# Mutating a nanobody against the toxin RelE

The target is the addiction module toxin RelE from Pseudomonadota: MAFVIRYYSVDVQSGIASLPASLIARYIALTERMIDYGPNLGAPHTKALGDGLFELRLKSADGIARVFFALQAGQIIVMLHSLVKKNQKTPPRDLRLAVSRLQEIRRAPR

The binder starts as this nanobody, numbered sequentially along its chain: EVQLVESGGGLVQAGGSLRLSCVASGITLENNQLAWYRQPPGNERDWVATIFLGHTAYADSVKGRFTVSRDNAKNTLYLQMNSLEPEDTATYYCWDHFSRIWGQGTLVTVSS

A model of the two together, with the target as the first chain:
């Protein structure tokens, strides 16, 4: 059964669409692979961050980005937050935002 | 009822062109991540092309030959296929990442 993609908000969707073009191309290609192989694509493409949070890792000539996502029942991938990386570690504020949004979608019924 | 309906397939000689259409009803495609997939005879379904908010991406095997586009007023996804090769022979499906809907497919046969 194929997975589908939802977004936490229109702002998350717009944020991903505002990434540099080659990083958007990577986002598209990797999300299409999730249809065939499931959302855990493994290194170097995805990483489990614990407690149901995952990160999609985008790398291209234009730089590096991360898209945080979680899974909901019914094979739904929910995109929670994206950022362009400026150093090797994810800033704590971006991680906290993704965690907060994960907690929020877990408390809200569908 | 939500439906995606592909059309435009047929028999074409190698080097030729076809334009496929995928018309949606019961949903609006405007902001969705929309894709074309194809299933060659006796093989698994393969990703072909995707459009997301005006951005496009293509499988390596079709880059430069295929173009995906969308007409939001007609709620329709298109695939322009140029320089067709026999290995492009497949049933082509459209896919909507939001609604988890596949169309029924349209057959493209490319003769040598």
């Amino acid at each position: 059964m194929a997975f589908v993609i939802r977004y936490y908000s229109v702002d998350v969707q717009s944020g991903i669409a505002s990434l540099p073009a080659s990083l958007i191309a990577r986002y598209i290609a990797l999300t299409e692979r999730m249809i065939d192989y499931g959302p855990n694509l493994g290194a170097p493409h995805t990483k489990a961050l614990g407690d149901g949070l995952f990160e999609l890792r985008l790398k291209s000539a234009d730089g590096i980005a991360r898209v945080f996502f979680a899974l909901q029942a019914g094979q739904i991938i929910v995109m929670l937050h994206s950022l362009v990386k400026k150093n090797q570690k994810t800033p704590p504020r971006d991680l906290r935002l993704a965690v907060s949004r994960l907690q929020e979608i877990r408390r809200a019924p569908r | 009822e939500v439906q995606l309906v592909e059309s435009g397939g047929g028999l074409v000689q190698a080097g030729g062109s076809l334009r496929l259409s995928c018309v949606a009803s019961g949903i609006t495609l405007e902001n969705n991540q929309l894709a074309w997939y194809r299933q060659p005879p006796g093989n698994e379904r393969d990703w072909v092309a995707t459009i997301f908010l005006g951005h496009t991406a293509y499988a390596d095997s079709v880059k430069g030959r295929f173009t995906v586009s969308r007409d939001n007023a007609k709620n329709t996804l298109y695939l322009q296929m140029n320089s067709l090769e026999p290995e492009d022979t497949a049933t082509y499906y459209c896919w909507d990442h939001f609604s988890r809907i596949w169309g029924q497919g349209t057959l493209v046969t490319v003769s040598s």

All structures and effects described here are model predictions, and none has been tested in an experiment.

## 1. Q33R and L53F

The nanobody's Gln33, in CDR1, hydrogen bonds to RelE's Thr31 and Glu32, while its Leu53, in CDR2, rests against RelE's Gln13 and Ala17. With both mutated, predicted binding is stronger, and this mutant becomes the parent sequence, the base for further mutations.

Arg33 keeps the Thr31 bond, reaches the backbone of RelE's Ile28 and forms a salt bridge with Glu32. Phe53 touches the same residues as leucine did. The charge pairing plausibly helps, though neither mutation is tried alone.

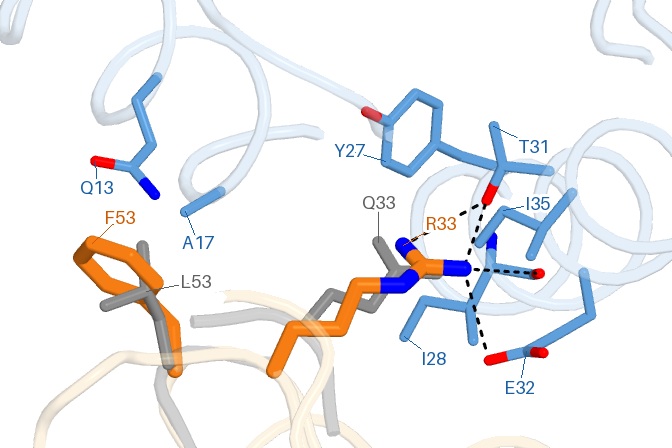
Q33R and L53F near RelE's Gln13, Ala17, Thr31 and Glu32, with old side chains gray, new ones orange and target residues blue. Throughout, dashed lines are the polar contacts of just the one model drawn; the discussion ignores those that don't recur across predictions.

## 2. F52R

Phe52, in the binder's CDR2, lies against RelE's Ala17, Ile24, Tyr27 and Ile28. Arginine here is predicted to impair binding severely, and the model cannot place the nanobody reliably. This largely hydrophobic patch probably offers little to compensate a buried charge.

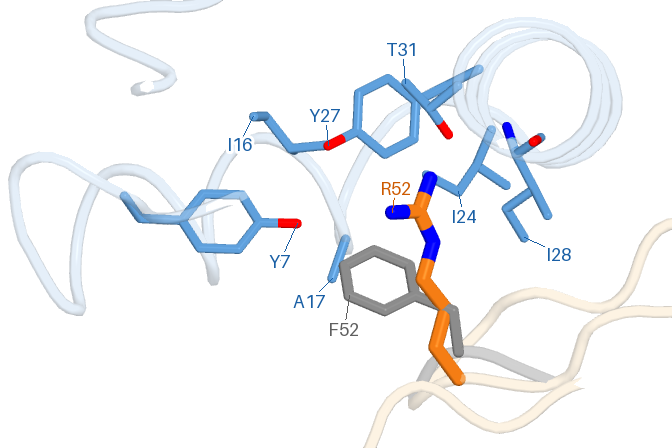
F52R overlaid on the parent's pose, near RelE's Ala17, Ile24, Tyr27 and Ile28.

## 3. F52K and H97L

Lysine replaces the same ring, and leucine replaces CDR3's His97, which touches RelE's Val4, Ile5 and Ile35 and hydrogen bonds to the Ile5 backbone. By the model, this mutant is far less likely to bind, and its position is uncertain. A positive charge at 52 may be explanation enough, so leucine's effect is unknown.

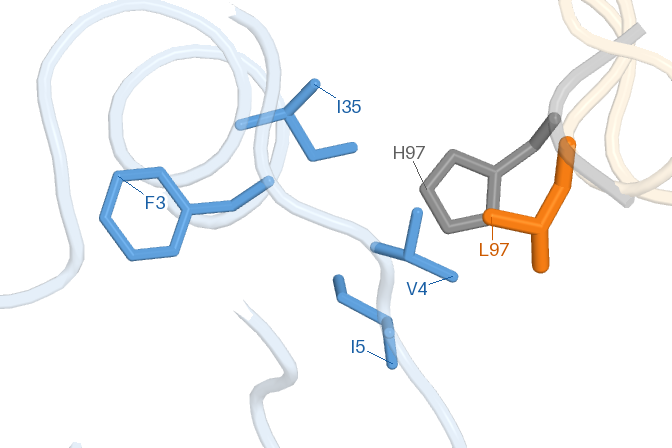
H97L overlaid on the parent's pose, near RelE's Val4, Ile5 and Ile35.

## 4. R33K

This mutation keeps the charge of the binder's Arg33, which bonds to RelE's Ile28, Thr31 and Glu32. Predicted binding is much weaker, with no dependable pose. Charge alone seems insufficient: lysine's single amino group probably cannot span the partners that arginine's broad guanidinium group reaches.

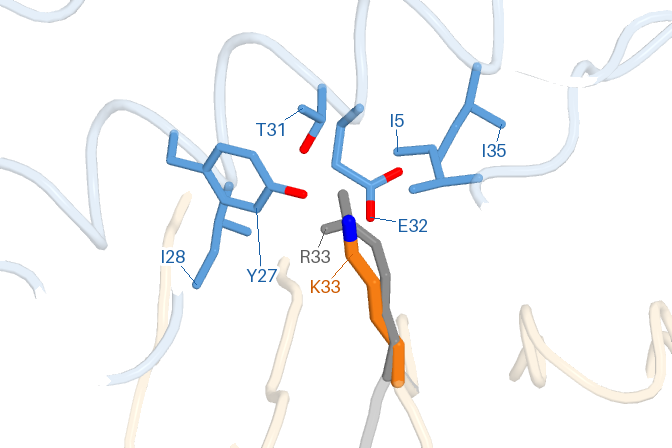
R33K overlaid on the parent's pose, near RelE's Ile28, Thr31 and Glu32.

## 5. H55N and H97N

Two binder histidines become asparagine. His55, in CDR2, bonds to the backbone of RelE's Ala17 and touches Ile24, while His97 sits by RelE's Val4, Ile5 and Ile35. The pair is predicted to improve binding, and both mutations join the parent sequence.

The asparagines preserve the backbone hydrogen bonds. Asn97 gives up the nonpolar contacts with Ile5 and Ile35, which the binder's Arg33 now picks up. A smaller neighbor may let the arginine settle in, although either mutation could account for the gain.

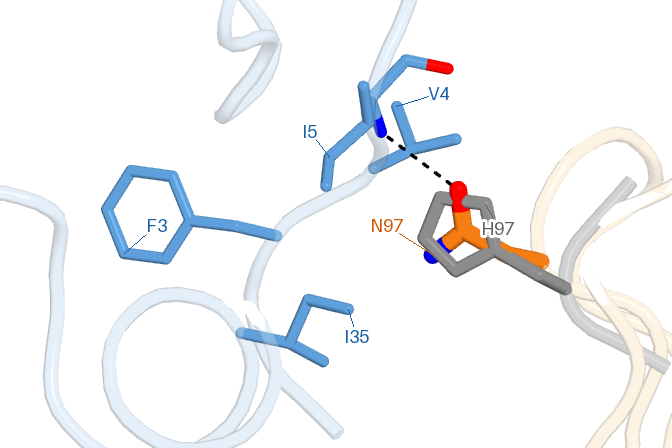
H97N near RelE's Phe3, Val4, Ile5 and Ile35.

## 6. F52H and N97W

The binder's Phe52 now touches RelE's Tyr7, Gln13, Ala17, Ile24 and Tyr27, and its Asn97 meets RelE's Val4 and the Ile5 backbone. With histidine and tryptophan in their places, predicted binding is far weaker and the docking unreliable. Histidine may be too polar for the patch, or tryptophan too bulky beside Arg33.

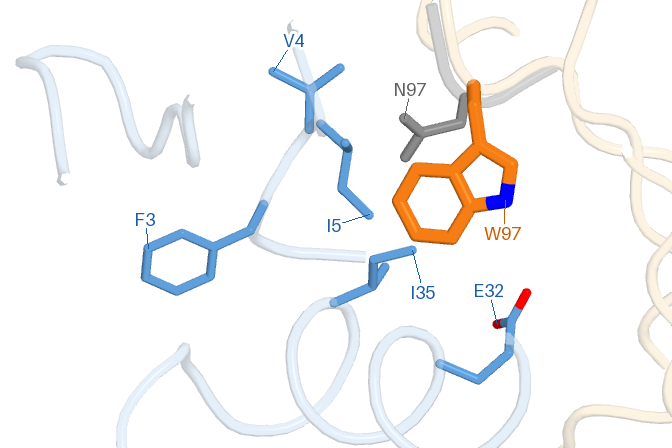
N97W overlaid on the parent's pose, near RelE's Val4, Ile5 and Ile35.

## 7. F52Y and F98Y

Hydroxyls are added to the binder's Phe52, on the hydrophobic patch, and to CDR3's Phe98, which leans on RelE's Arg6 and bonds to it through the backbone. The mutant is predicted to bind more weakly.

Tyr52 gains hydrogen bonds to RelE's Tyr7 and the Gln13 backbone, and Tyr98 keeps the Arg6 contacts. These contacts do not explain the decline, though stripping water from a hydroxyl can cost more than its new bonds repay.

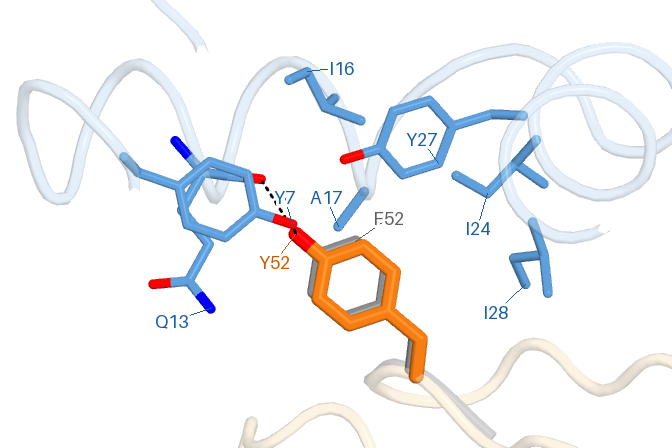
F52Y near RelE's Tyr7, Gln13, Tyr27 and Ile28.

## 8. R33F and N55V

Nonpolar residues replace the binder's Arg33, partner of RelE's Glu32, and Asn55, which bonds to RelE's Ala17 backbone. The model rates binding as much less likely and finds no convincing arrangement. Neither new side chain can hydrogen bond, and losing the arginine alone could be responsible.

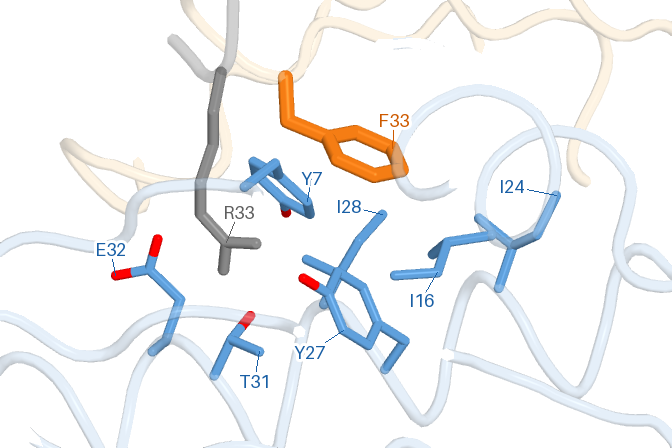
R33F near RelE's Tyr27, Ile28, Thr31 and Glu32.

## 9. R33H and N97Y

The binder's Arg33 and Asn97, which both contact RelE's Ile5, become histidine and tyrosine. Together they are predicted to impair binding greatly, leaving the pose in doubt. Histidine is shorter than arginine and mostly neutral, so it is probably a poor partner for RelE's Glu32.

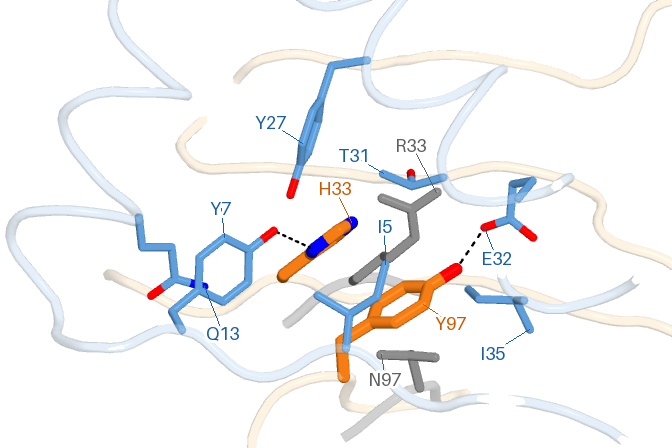
R33H and N97Y near RelE's Ile5, Thr31, Glu32 and Ile35.

## 10. F53I and N97M

Isoleucine replaces the binder's Phe53, which covers RelE's Gln13 and Ala17, and methionine replaces Asn97, beside RelE's Val4 and Ile5. Predicted binding is much weaker, without a trustworthy pose. Methionine's side chain cannot donate a bond to the Ile5 backbone, but the loss of the ring at 53 may matter too.

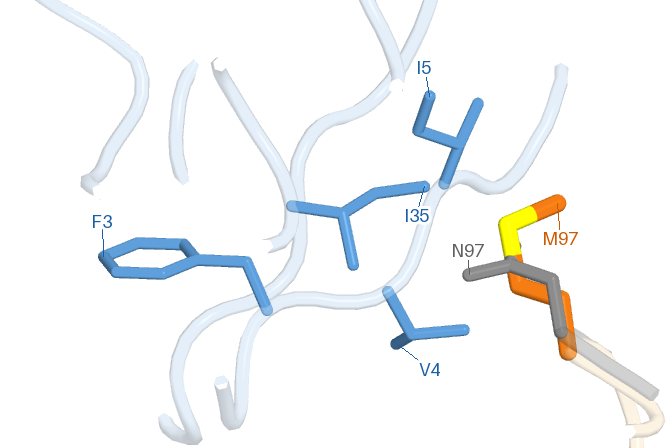
N97M near RelE's Phe3, Val4, Ile5 and Ile35.

## 11. F52W

A larger ring replaces the binder's Phe52, which lies between RelE's Tyr7, Ile24 and Tyr27. Predicted binding is about the same, so the parent sequence keeps phenylalanine.

Trp52 reaches RelE's Ile16 and Ile28 but leaves Ile24. Meanwhile, the binder's Asn55 loses its bond to Ala17, and Arg33 its contact with Ile5. These gains and losses may cancel.

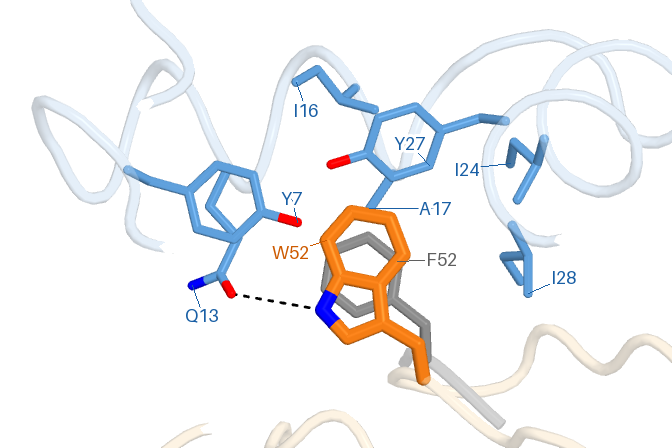
F52W near RelE's Tyr7, Ile16, Ile24, Tyr27 and Ile28.

## 12. N55D and F98Q

The binder's Asn55, bonded to RelE's Ala17 backbone, becomes aspartate, and Phe98, against RelE's Arg6, becomes glutamine. This mutant is far less likely to bind, by the model, and no clear pose emerges. Aspartate cannot donate a hydrogen bond to a backbone carbonyl, which makes it a suspect, though glutamine's share is unknown.

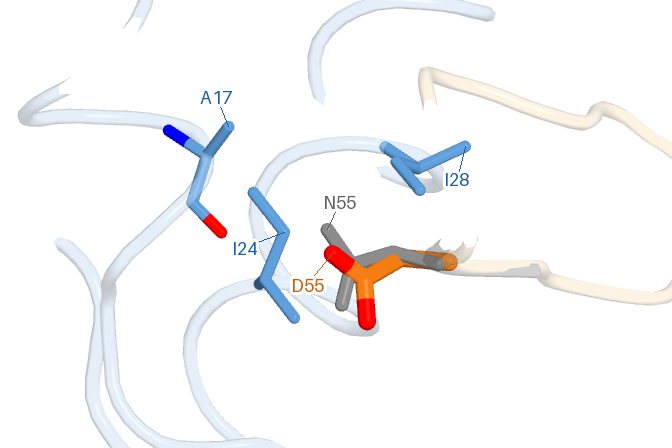
N55D near RelE's Ala17, Ile24 and Ile28.

## 13. R33P

Proline replaces the binder's Arg33, which links RelE's Ile5 and Ile35 with Ile28, Thr31 and Glu32. The mutant is predicted to bind far more weakly and cannot be placed with confidence. Proline presumably forfeits that whole network and may also distort CDR1.

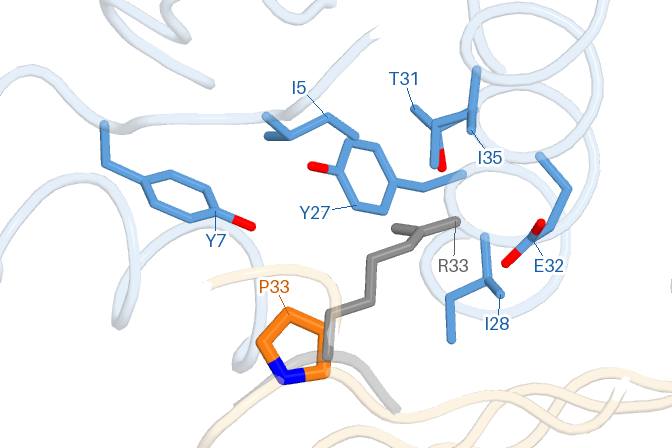
R33P overlaid on the parent's pose, near RelE's Ile5, Thr31, Glu32 and Ile35.

## 14. T50R

Thr50, in the binder's CDR2, touches RelE's Ile28 and hydrogen bonds to Glu32. With arginine here, predicted binding is weaker.

Arg50 forms its own salt bridge with Glu32, but the nanobody shifts, and Arg33 loses its bonds to RelE's Ile28 and Thr31. A second arginine on this glutamate appears to disturb the first.

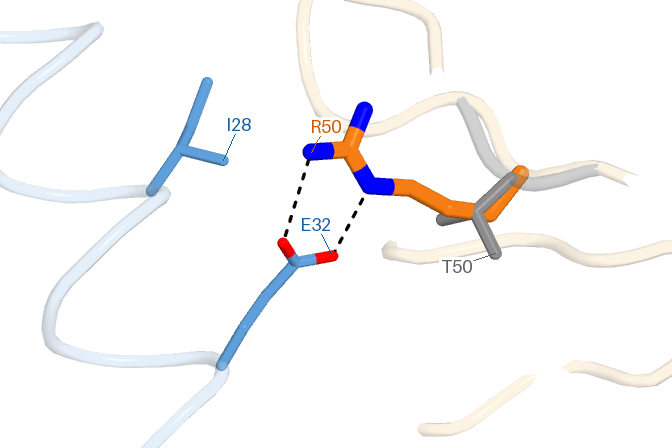
T50R near RelE's Ile28 and Glu32, with the parent overlaid on the mutant's pose.

## 15. R33A and N55K

Alanine removes the binder's Arg33 side chain from RelE's Thr31 and Glu32, and lysine replaces Asn55 beside RelE's Ala17 and Ile24. The combination is predicted to impair binding sharply, and the docking is uncertain. The missing arginine probably suffices, so this says little about lysine at 55.

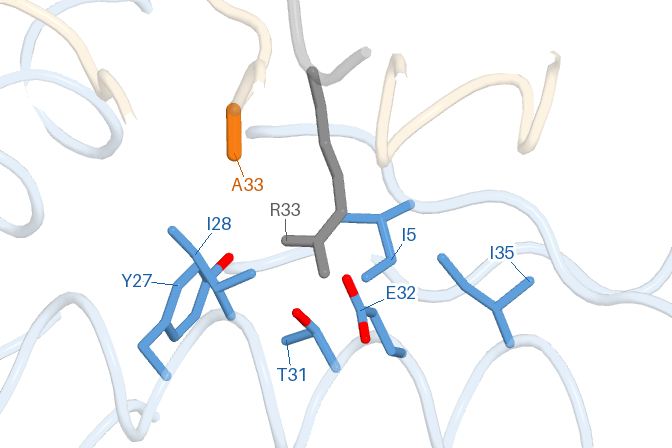
R33A near RelE's Ile28, Thr31 and Glu32.

## 16. F98A

The binder's Phe98, which lies along RelE's Arg6 and makes a backbone bond with it, is trimmed to alanine. The mutant is predicted to bind more tightly and becomes the parent sequence.

Ala98 loses the Arg6 contacts and only grazes RelE's Val4. Elsewhere, the binder's Phe52 regains RelE's Ile28, and its Trp95 meets Ile35. Removing the ring may let the rest of the interface seat better.

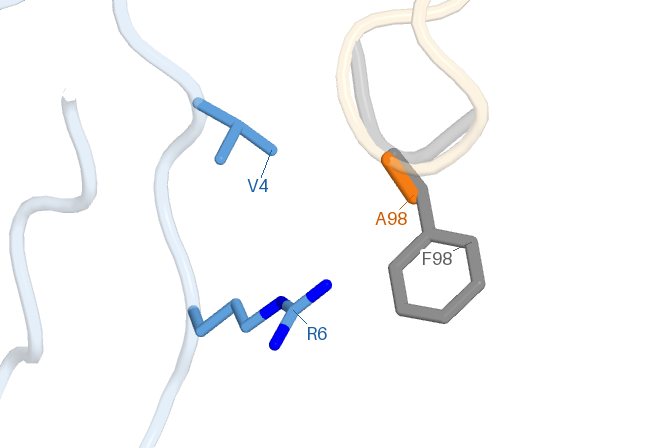
F98A near RelE's Val4 and Arg6.

## 17. A98P and R100F

Both mutations fall in CDR3. The binder's Ala98 hardly meets the target, whereas its Arg100 touches RelE's Val4 and bonds to the backbone of Gly74 and Gln75. Predicted binding is much weaker, with no settled pose. Phenylalanine cannot make those bonds and proline may bend the loop, so either could be the cause.

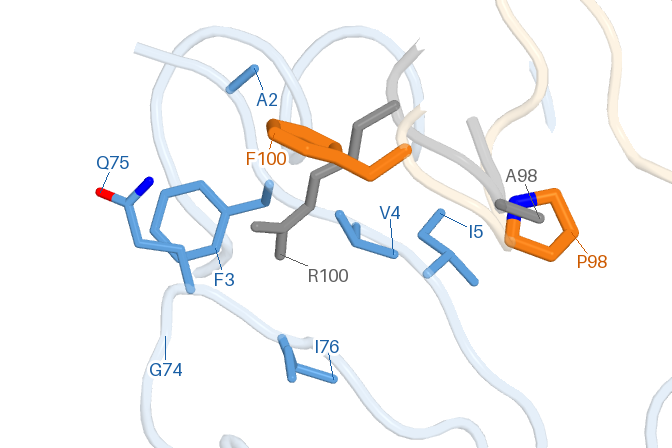
A98P and R100F near RelE's Val4, Gly74 and Gln75.

## 18. R33K and N97S

Lysine replaces the binder's Arg33, still paired with RelE's Glu32, and serine replaces Asn97, now bonded to the backbone of RelE's Phe3 and Ile5. By the model, binding is far less likely and the placement doubtful. R33K alone had a similar predicted effect, so serine evidently offers no rescue.

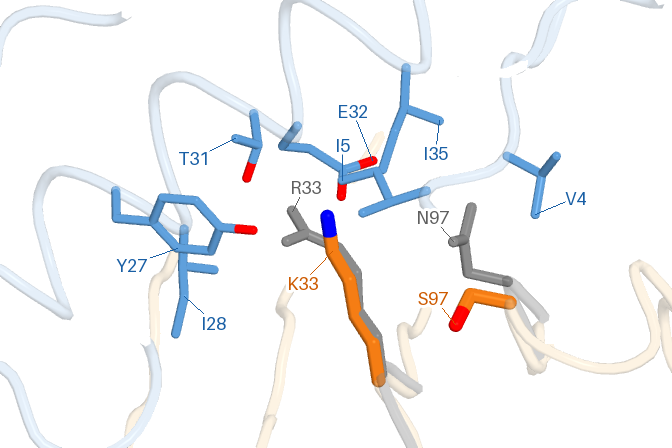
R33K and N97S overlaid on the parent's pose, near RelE's Ile5, Thr31 and Glu32.

## The final sequence and what RelE wants

The best design is mutant 16, carrying Q33R, L53F, H55N, H97N and F98A: EVQLVESGGGLVQAGGSLRLSCVASGITLENNRLAWYRQPPGNERDWVATIFFGNTAYADSVKGRFTVSRDNAKNTLYLQMNSLEPEDTATYYCWDNASRIWGQGTLVTVSS

It is predicted to bind far more tightly than the starting nanobody, although the model is only moderately confident in its interface.

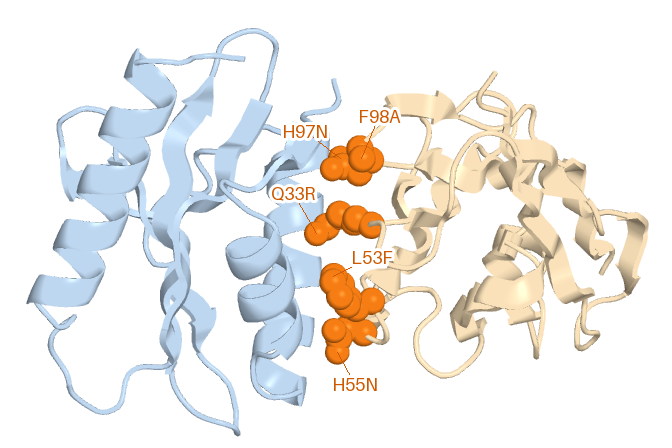
The final complex, with RelE pale blue, the nanobody pale orange and the mutated side chains as orange spheres.

The predictions favor arginine at binder position 33, where it pairs with RelE's helical Glu32 and bonds to Thr31 and Ile28. The binder's Tyr37, Trp47 and Thr50 surround that glutamate with neutral hydrogen bonds. Position 52 suits a large hydrophobic ring, phenylalanine or tryptophan, on the patch around RelE's Ile24, Tyr27 and Ile28, with Phe53 alongside.

Compact, neutral hydrogen bonders at binder positions 55 and 97 reach exposed RelE backbone, and Arg100 does likewise at RelE's Gly74 and Gln75, though the evidence for these comes from paired mutations. At 98, the model prefers alanine to phenylalanine.

The predictions argue against replacing Arg33, even with lysine, putting a positive charge at 52, or crowding RelE's Glu32 with a second arginine at 50.